Designing a minibinder for a Paenibacillus SGNH/GDSL hydrolase

The target is an SGNH/GDSL hydrolase family protein from Paenibacillus, or possibly one domain of it. Its site consists of a largely hydrophobic strand flanked by helices and loops.

Target sequence: MGGRNDFSSGTTAFGNINTSPSSTDTFYGALKHVAEGLIQRYPTNLIVFLTPPHGSSTAVPEYLPNPVTGRVYSEYIAAIKEVASLYSIPVCDLWNIAGIQPLLKVHKNLYFTGENGVPDGLHPNQAGHSRLASRIVGFLNTL

Starting binder, 63 residues: MFIARTEFGLIVFAAKSKEEAIKGLKALAKKAKEEDGDMFKVVPPEEVADLPESEEIDLDLID

All structures here are computed, and every verdict on binding comes from prediction rather than measurement.

Initially, the binder's second strand makes backbone hydrogen bonds with target L46, V48 and L50. Its first helix lies against target H129, V137 and L140, and its second against target A30, V34 and L38. Substitutions are always in the binder, and each variant builds on the working design, the best so far.

Q: What do A29->L and K33->S in the first helix do?

A: Computed binding goes up, and both are kept. Leucine packs against target A133, which alanine only grazed, while serine retains target Q126 and adds H129. The larger nonpolar side chain at 29 plausibly fills a gap, though neither substitution is tested alone.

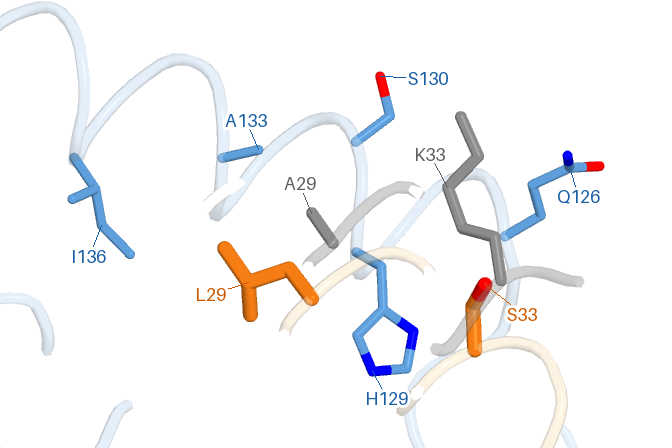
K33->S and A29->L, with old side chains gray, new ones orange, and target residues including Q126, H129 and A133 blue. Throughout, dashed lines are the polar contacts of just the one model drawn; only those that persist from model to model count as bonds in the text.

Q: How about T6->W in the first strand, with K16->S in a loop?

A: The pair is predicted to be damaging and is dropped. Tryptophan reaches target F27, A30 and L31, where threonine had no steady contact, but binder F8 loses target L31, suggesting that the rings compete. Position 16 stays marginal.

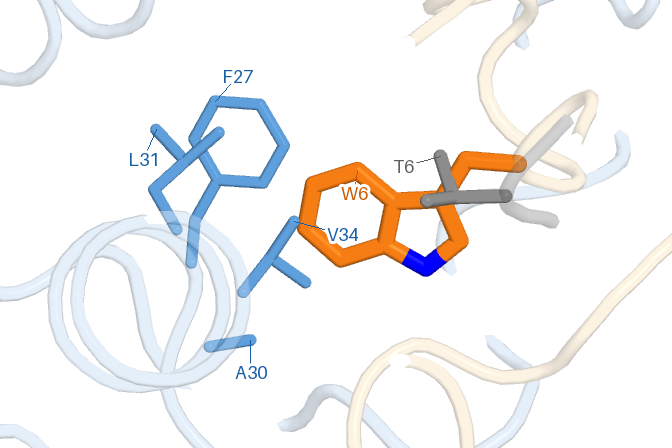
T6->W beside target F27, A30 and L31.

Q: What follows from F8->D, F13->I, S33->I and D38->E?

A: Together they are predicted to be advantageous, and all are kept. In the second strand, I13 preserves the backbone bond to target V48 and packing on L50, but sheds phenylalanine's other packing. Loop residue D8 retains target F27, while binder L10 takes over target L31 and adds V34. I33 holds target Q126 but not H129, and E38 hardly touches the target. Removing bulky rings may let the strand settle better.

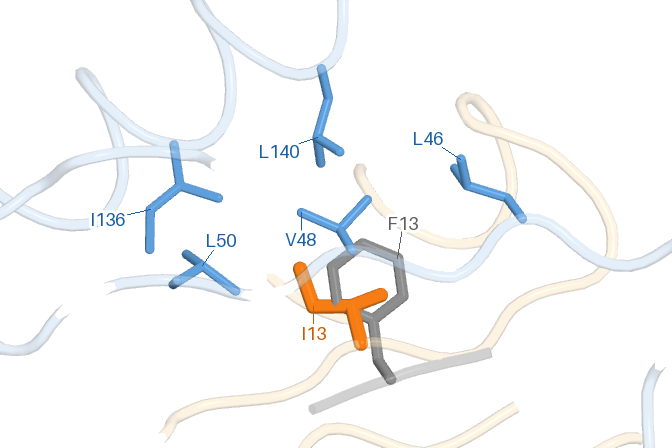
F13->I near target V48, L50 and L140.

Q: Do F2->I, P45->A and D50->K change anything?

A: Computed binding rises, so they join the working design. I2 in the first strand keeps target Y42 but releases L38, which binder A49 picks up. In the second helix, A45 still meets target A30 and K50 only brushes target R41. These small shifts do not clearly explain the gain.

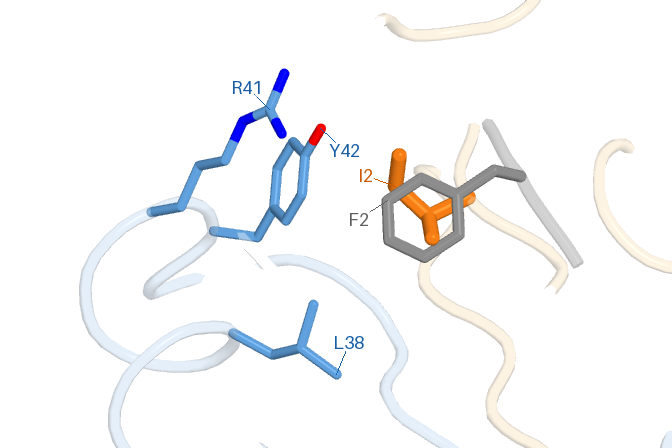
F2->I near target L38 and Y42.

Q: What happens with D8->Y, G9->L and I13->M, in and beside the second strand?

A: Computed binding falls sharply, although each adds contacts. Tyrosine moves its hydrogen bond from target T11 to T12 and adds A30, leucine reaches target F7, P52, Y73 and Y76, and methionine gains target L140. Binder L10 loses target I80, hinting that the added bulk unseats the strand.

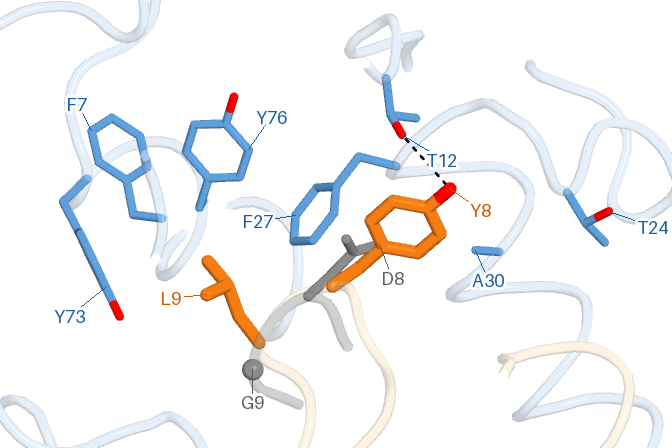
D8->Y and G9->L among target T12, F27, Y73 and Y76.

Q: And L10->R, I11->A and I13->R in that strand?

A: These are predicted to be severely damaging, and no reliable bound arrangement emerges. Previously L10 packed against target L31, V34, F49 and I80, and both isoleucines against target L50. Burying charges on so oily a surface is probably costly, and alanine offers little packing in return.

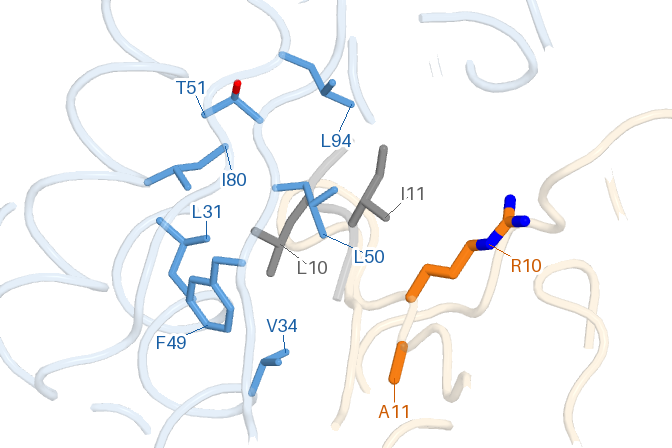
L10->R and I11->A, overlaid on the earlier design's pose, near target L31, F49, L50 and I80.

Q: How do A14->L, F40->R and L51->P fare?

A: Computed binding goes far down. Strand residue L14 adds target N45 to Y42, but binder I2 loses that tyrosine. In the loops, R40 gives up a faint contact with target I136, and P51 loses the backbone bond to target R41, possibly because proline constrains the backbone and lacks an amide hydrogen.

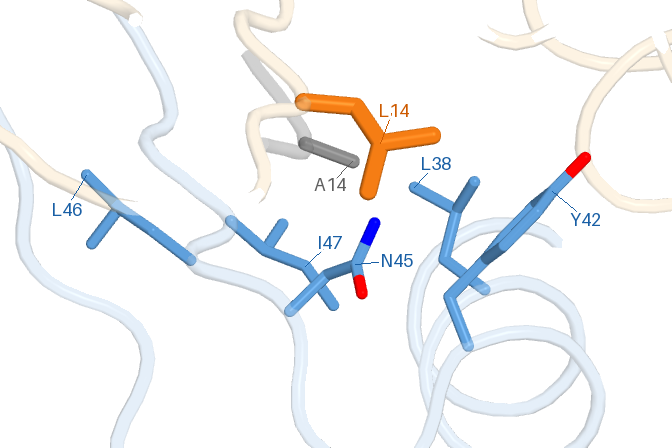
A14->L beside target Y42 and N45.

Q: What about E7->Q, M39->S, A45->F and E46->S?

A: The set is predicted to be damaging. Q7 gains a hydrogen bond to target S8, and F45 spreads from target A30 onto T11, F27 and V34, while position 46 stays peripheral. However, serine gives up methionine's packing on target H129, and binder L29 and G37 lose that histidine too, which may outweigh the gains.

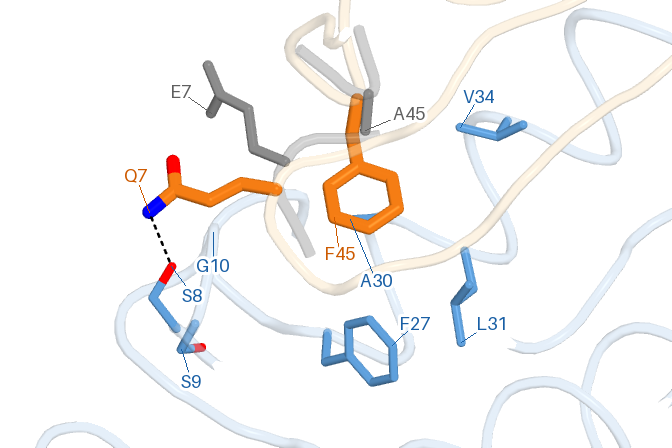
A45->F and E7->Q near target S8, G10, F27 and A30.

Q: What do E7->Y and A45->V bring?

A: They are predicted to be tolerated, with no clear gain, so the working design stands. Valine rests on target A30 as alanine did, and loop position 7 still only skims the target.

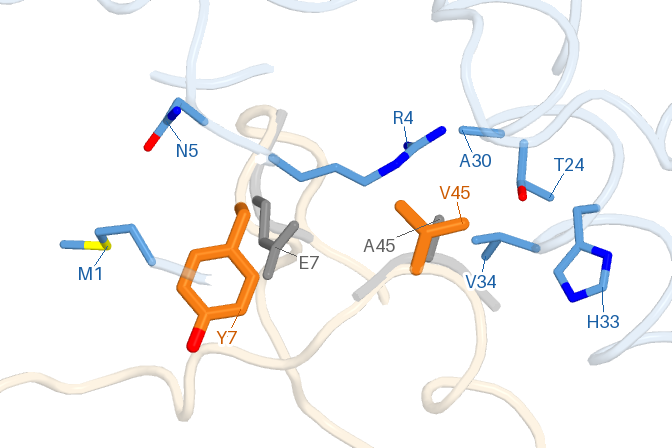
E7->Y and A45->V near target R4 and A30.

Q: How does E7->K do alongside A15->L?

A: Computed binding drops steeply. Lysine moves closer to target G10, and L15 in the second strand keeps its backbone bond to target L46. The contacts leave this loss unexplained.

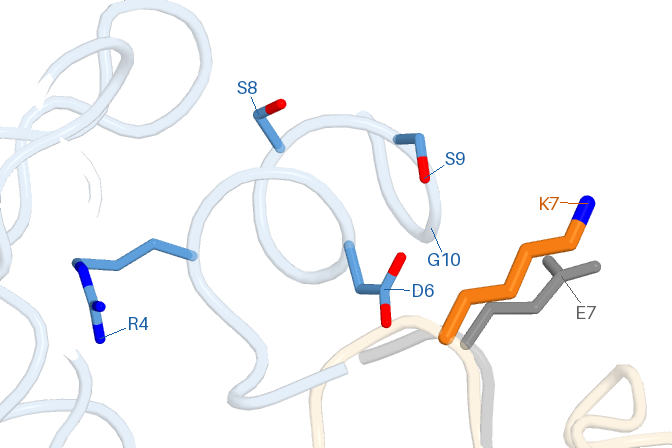
E7->K beside target S8, S9 and G10.

Q: What is the effect of I11->M and F40->Y?

A: Computed binding goes down. Methionine preserves both the backbone bond and the packing with target L50, and tyrosine grazes target I136 as phenylalanine did. The contacts show no cause, although losing a branched, strand-favoring residue could matter.

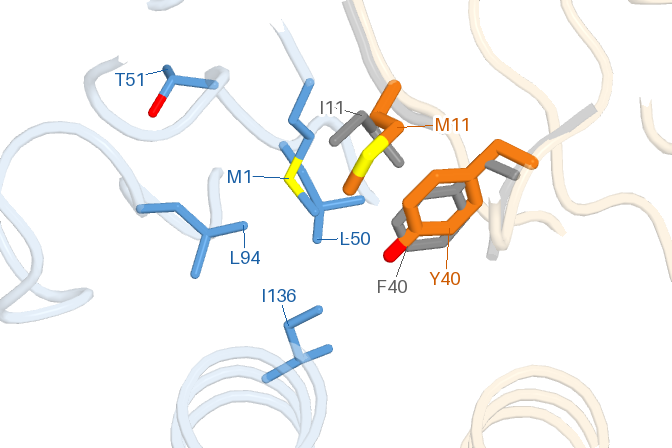
I11->M and F40->Y near target L50 and I136.

Q: And of I13->K with L29->V?

A: This variant is predicted to be strongly damaging. Lysine keeps the backbone bond to target V48 but stops packing on L50, and the shorter valine no longer reaches target A133. Strand pairing apparently needs support from hydrophobic side chains.

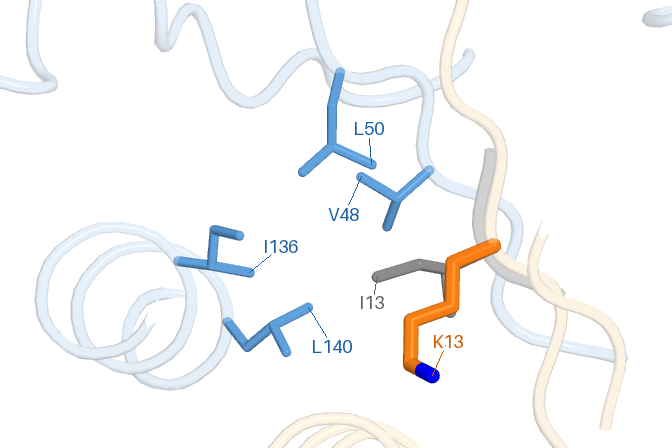
I13->K near target V48 and L50.

Q: What do L25->I and A45->I, one in each helix, produce?

A: Computed binding goes up, and both are carried forward. I25 keeps target A133 and I136, while I45 extends from target A30 to F27, a good chemical match for a nonpolar side chain. Binder D8 also gains hydrogen bonds to target G10 and Y73. These additions may outweigh some lost packing on target V34 and L38, but neither substitution can be credited alone.

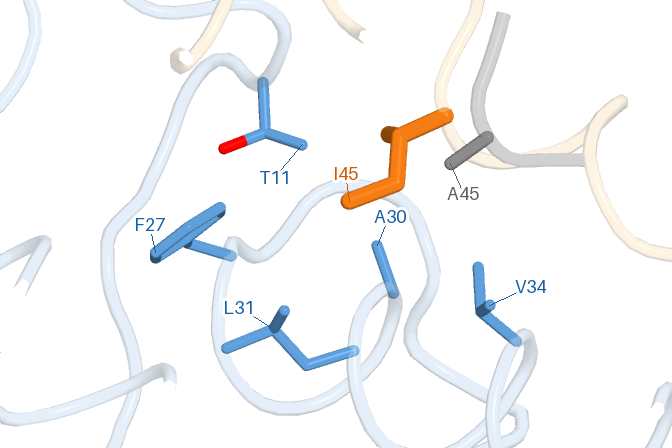
A45->I beside target F27 and A30.

Q: How do E7->R, I22->V, E38->Y and F40->Y compare?

A: They lower computed binding. Y38 gains hydrogen bonds to target N5 and H123, V22 retains target V137 and L140, and R7 remains peripheral. Meanwhile Y40 leaves target I136 and binder M39 loses target H129, so the loop may pay for its new contacts with old ones.

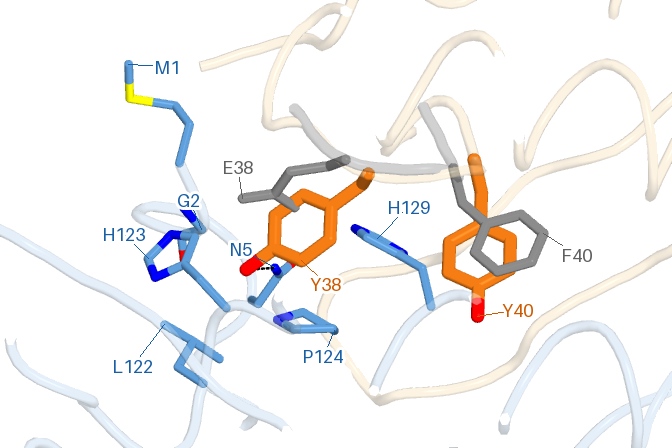
E38->Y and F40->Y near target N5, H123 and H129.

Q: What comes of A32->S and K50->N?

A: Computed binding is essentially unchanged, and neither is adopted. Serine in the first helix loosens alanine's contact with target H129, while position 50 still only brushes target R41. Neither side chain appears decisive.

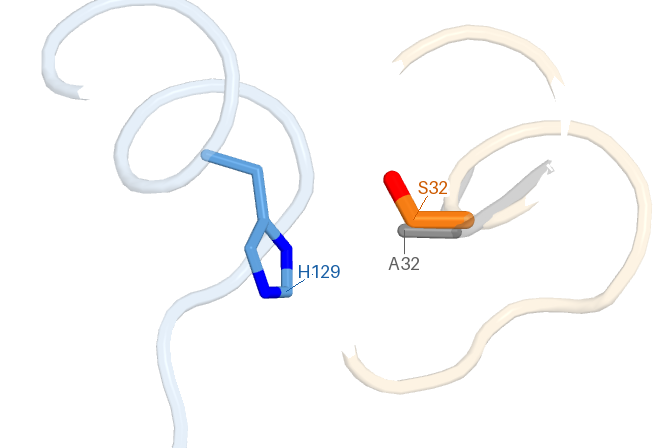
A32->S beside target H129.

Q: What if I2->E and R5->Y in the first strand accompany F40->Q?

A: A large fall in computed binding follows, and the binder shifts position. Glutamate scarcely touches target Y42, where isoleucine packed. Tyrosine removes a like-charge pairing with target R4 but also the hydrogen bond to its backbone. Q40 makes no steady contact, and binder D8 loses its bonds to target G10 and Y73.

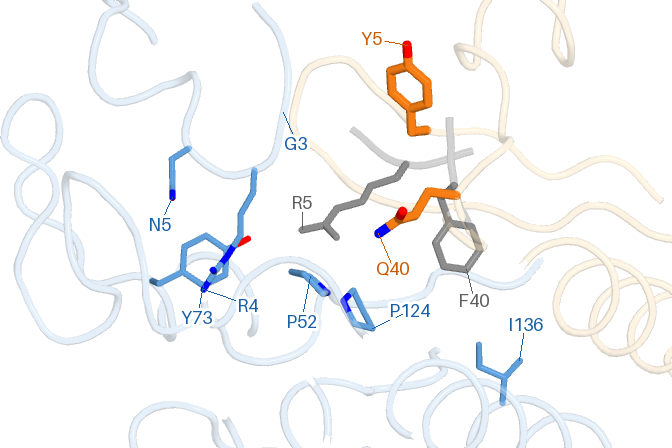
R5->Y and F40->Q with target R4 and I136.

Q: What about I33->S with F40->Q?

A: These are predicted to be very damaging. Serine trades target Q126 for H129, and glutamine loses the light touch on target I136. Since an earlier working design carried S33, suspicion leans toward Q40. Phenylalanine there may support the binder's own fold, though no variant isolates it.

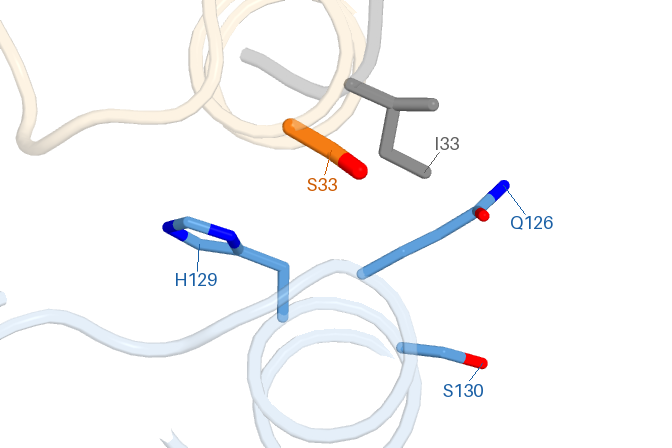
I33->S near target Q126 and H129.

Q: How do G9->L, I11->M, K50->Q and P52->Y turn out?

A: Computed binding declines. M11 keeps target L50, and positions 50 and 52 make little or no contact. L9 again reaches target F7, P52, Y73 and Y76, and binder L10 again loses target I80. Binder D8 also loses target Y73 and Y76, suggesting that glycine leaves room its neighbors need.

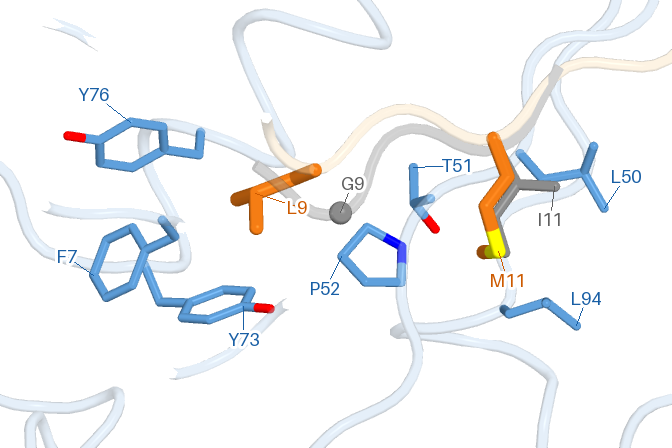
G9->L and I11->M among target L50, P52, Y73 and Y76.

The best design overall is the one completed by L25->I and A45->I, and it is predicted to bind far better than the start. Its net substitutions are F2->I, F8->D, F13->I, L25->I, A29->L, K33->I, D38->E, P45->I and D50->K.

Final binder: MIIARTEDGLIVIAAKSKEEAIKGIKALLKKAIEEDGEMFKVVPIEEVAKLPESEEIDLDLID

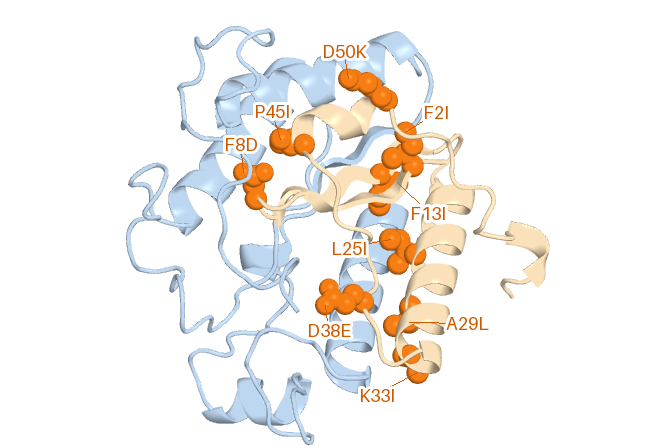
The final complex, with the target pale blue, the binder pale orange and side chains that differ from the start as orange spheres.

The predictions favor a binder strand paired with target L46, V48 and L50 and lined with moderately sized hydrophobic side chains: leucine at 10 against target L31, F49 and I80, and isoleucines at 11 and 13 against target L50. Around it they favor aliphatic packing, with I2 on target Y42, I22 on target V137 and L140, I25 and L29 on target A133, and I45 on target F27 and A30. The preferred loops keep D8 hydrogen-bonded to the target, M39 against target H129, and phenylalanine at 40.

Because substitutions come in groups, the warnings are inferences. The predictions argue against charge at binder positions 2, 10 and 13, added bulk at 6, 9, 14 and 15, and more polar replacements for F40. They give little reason to add a contact that displaces the packing already holding the strand and helices in place.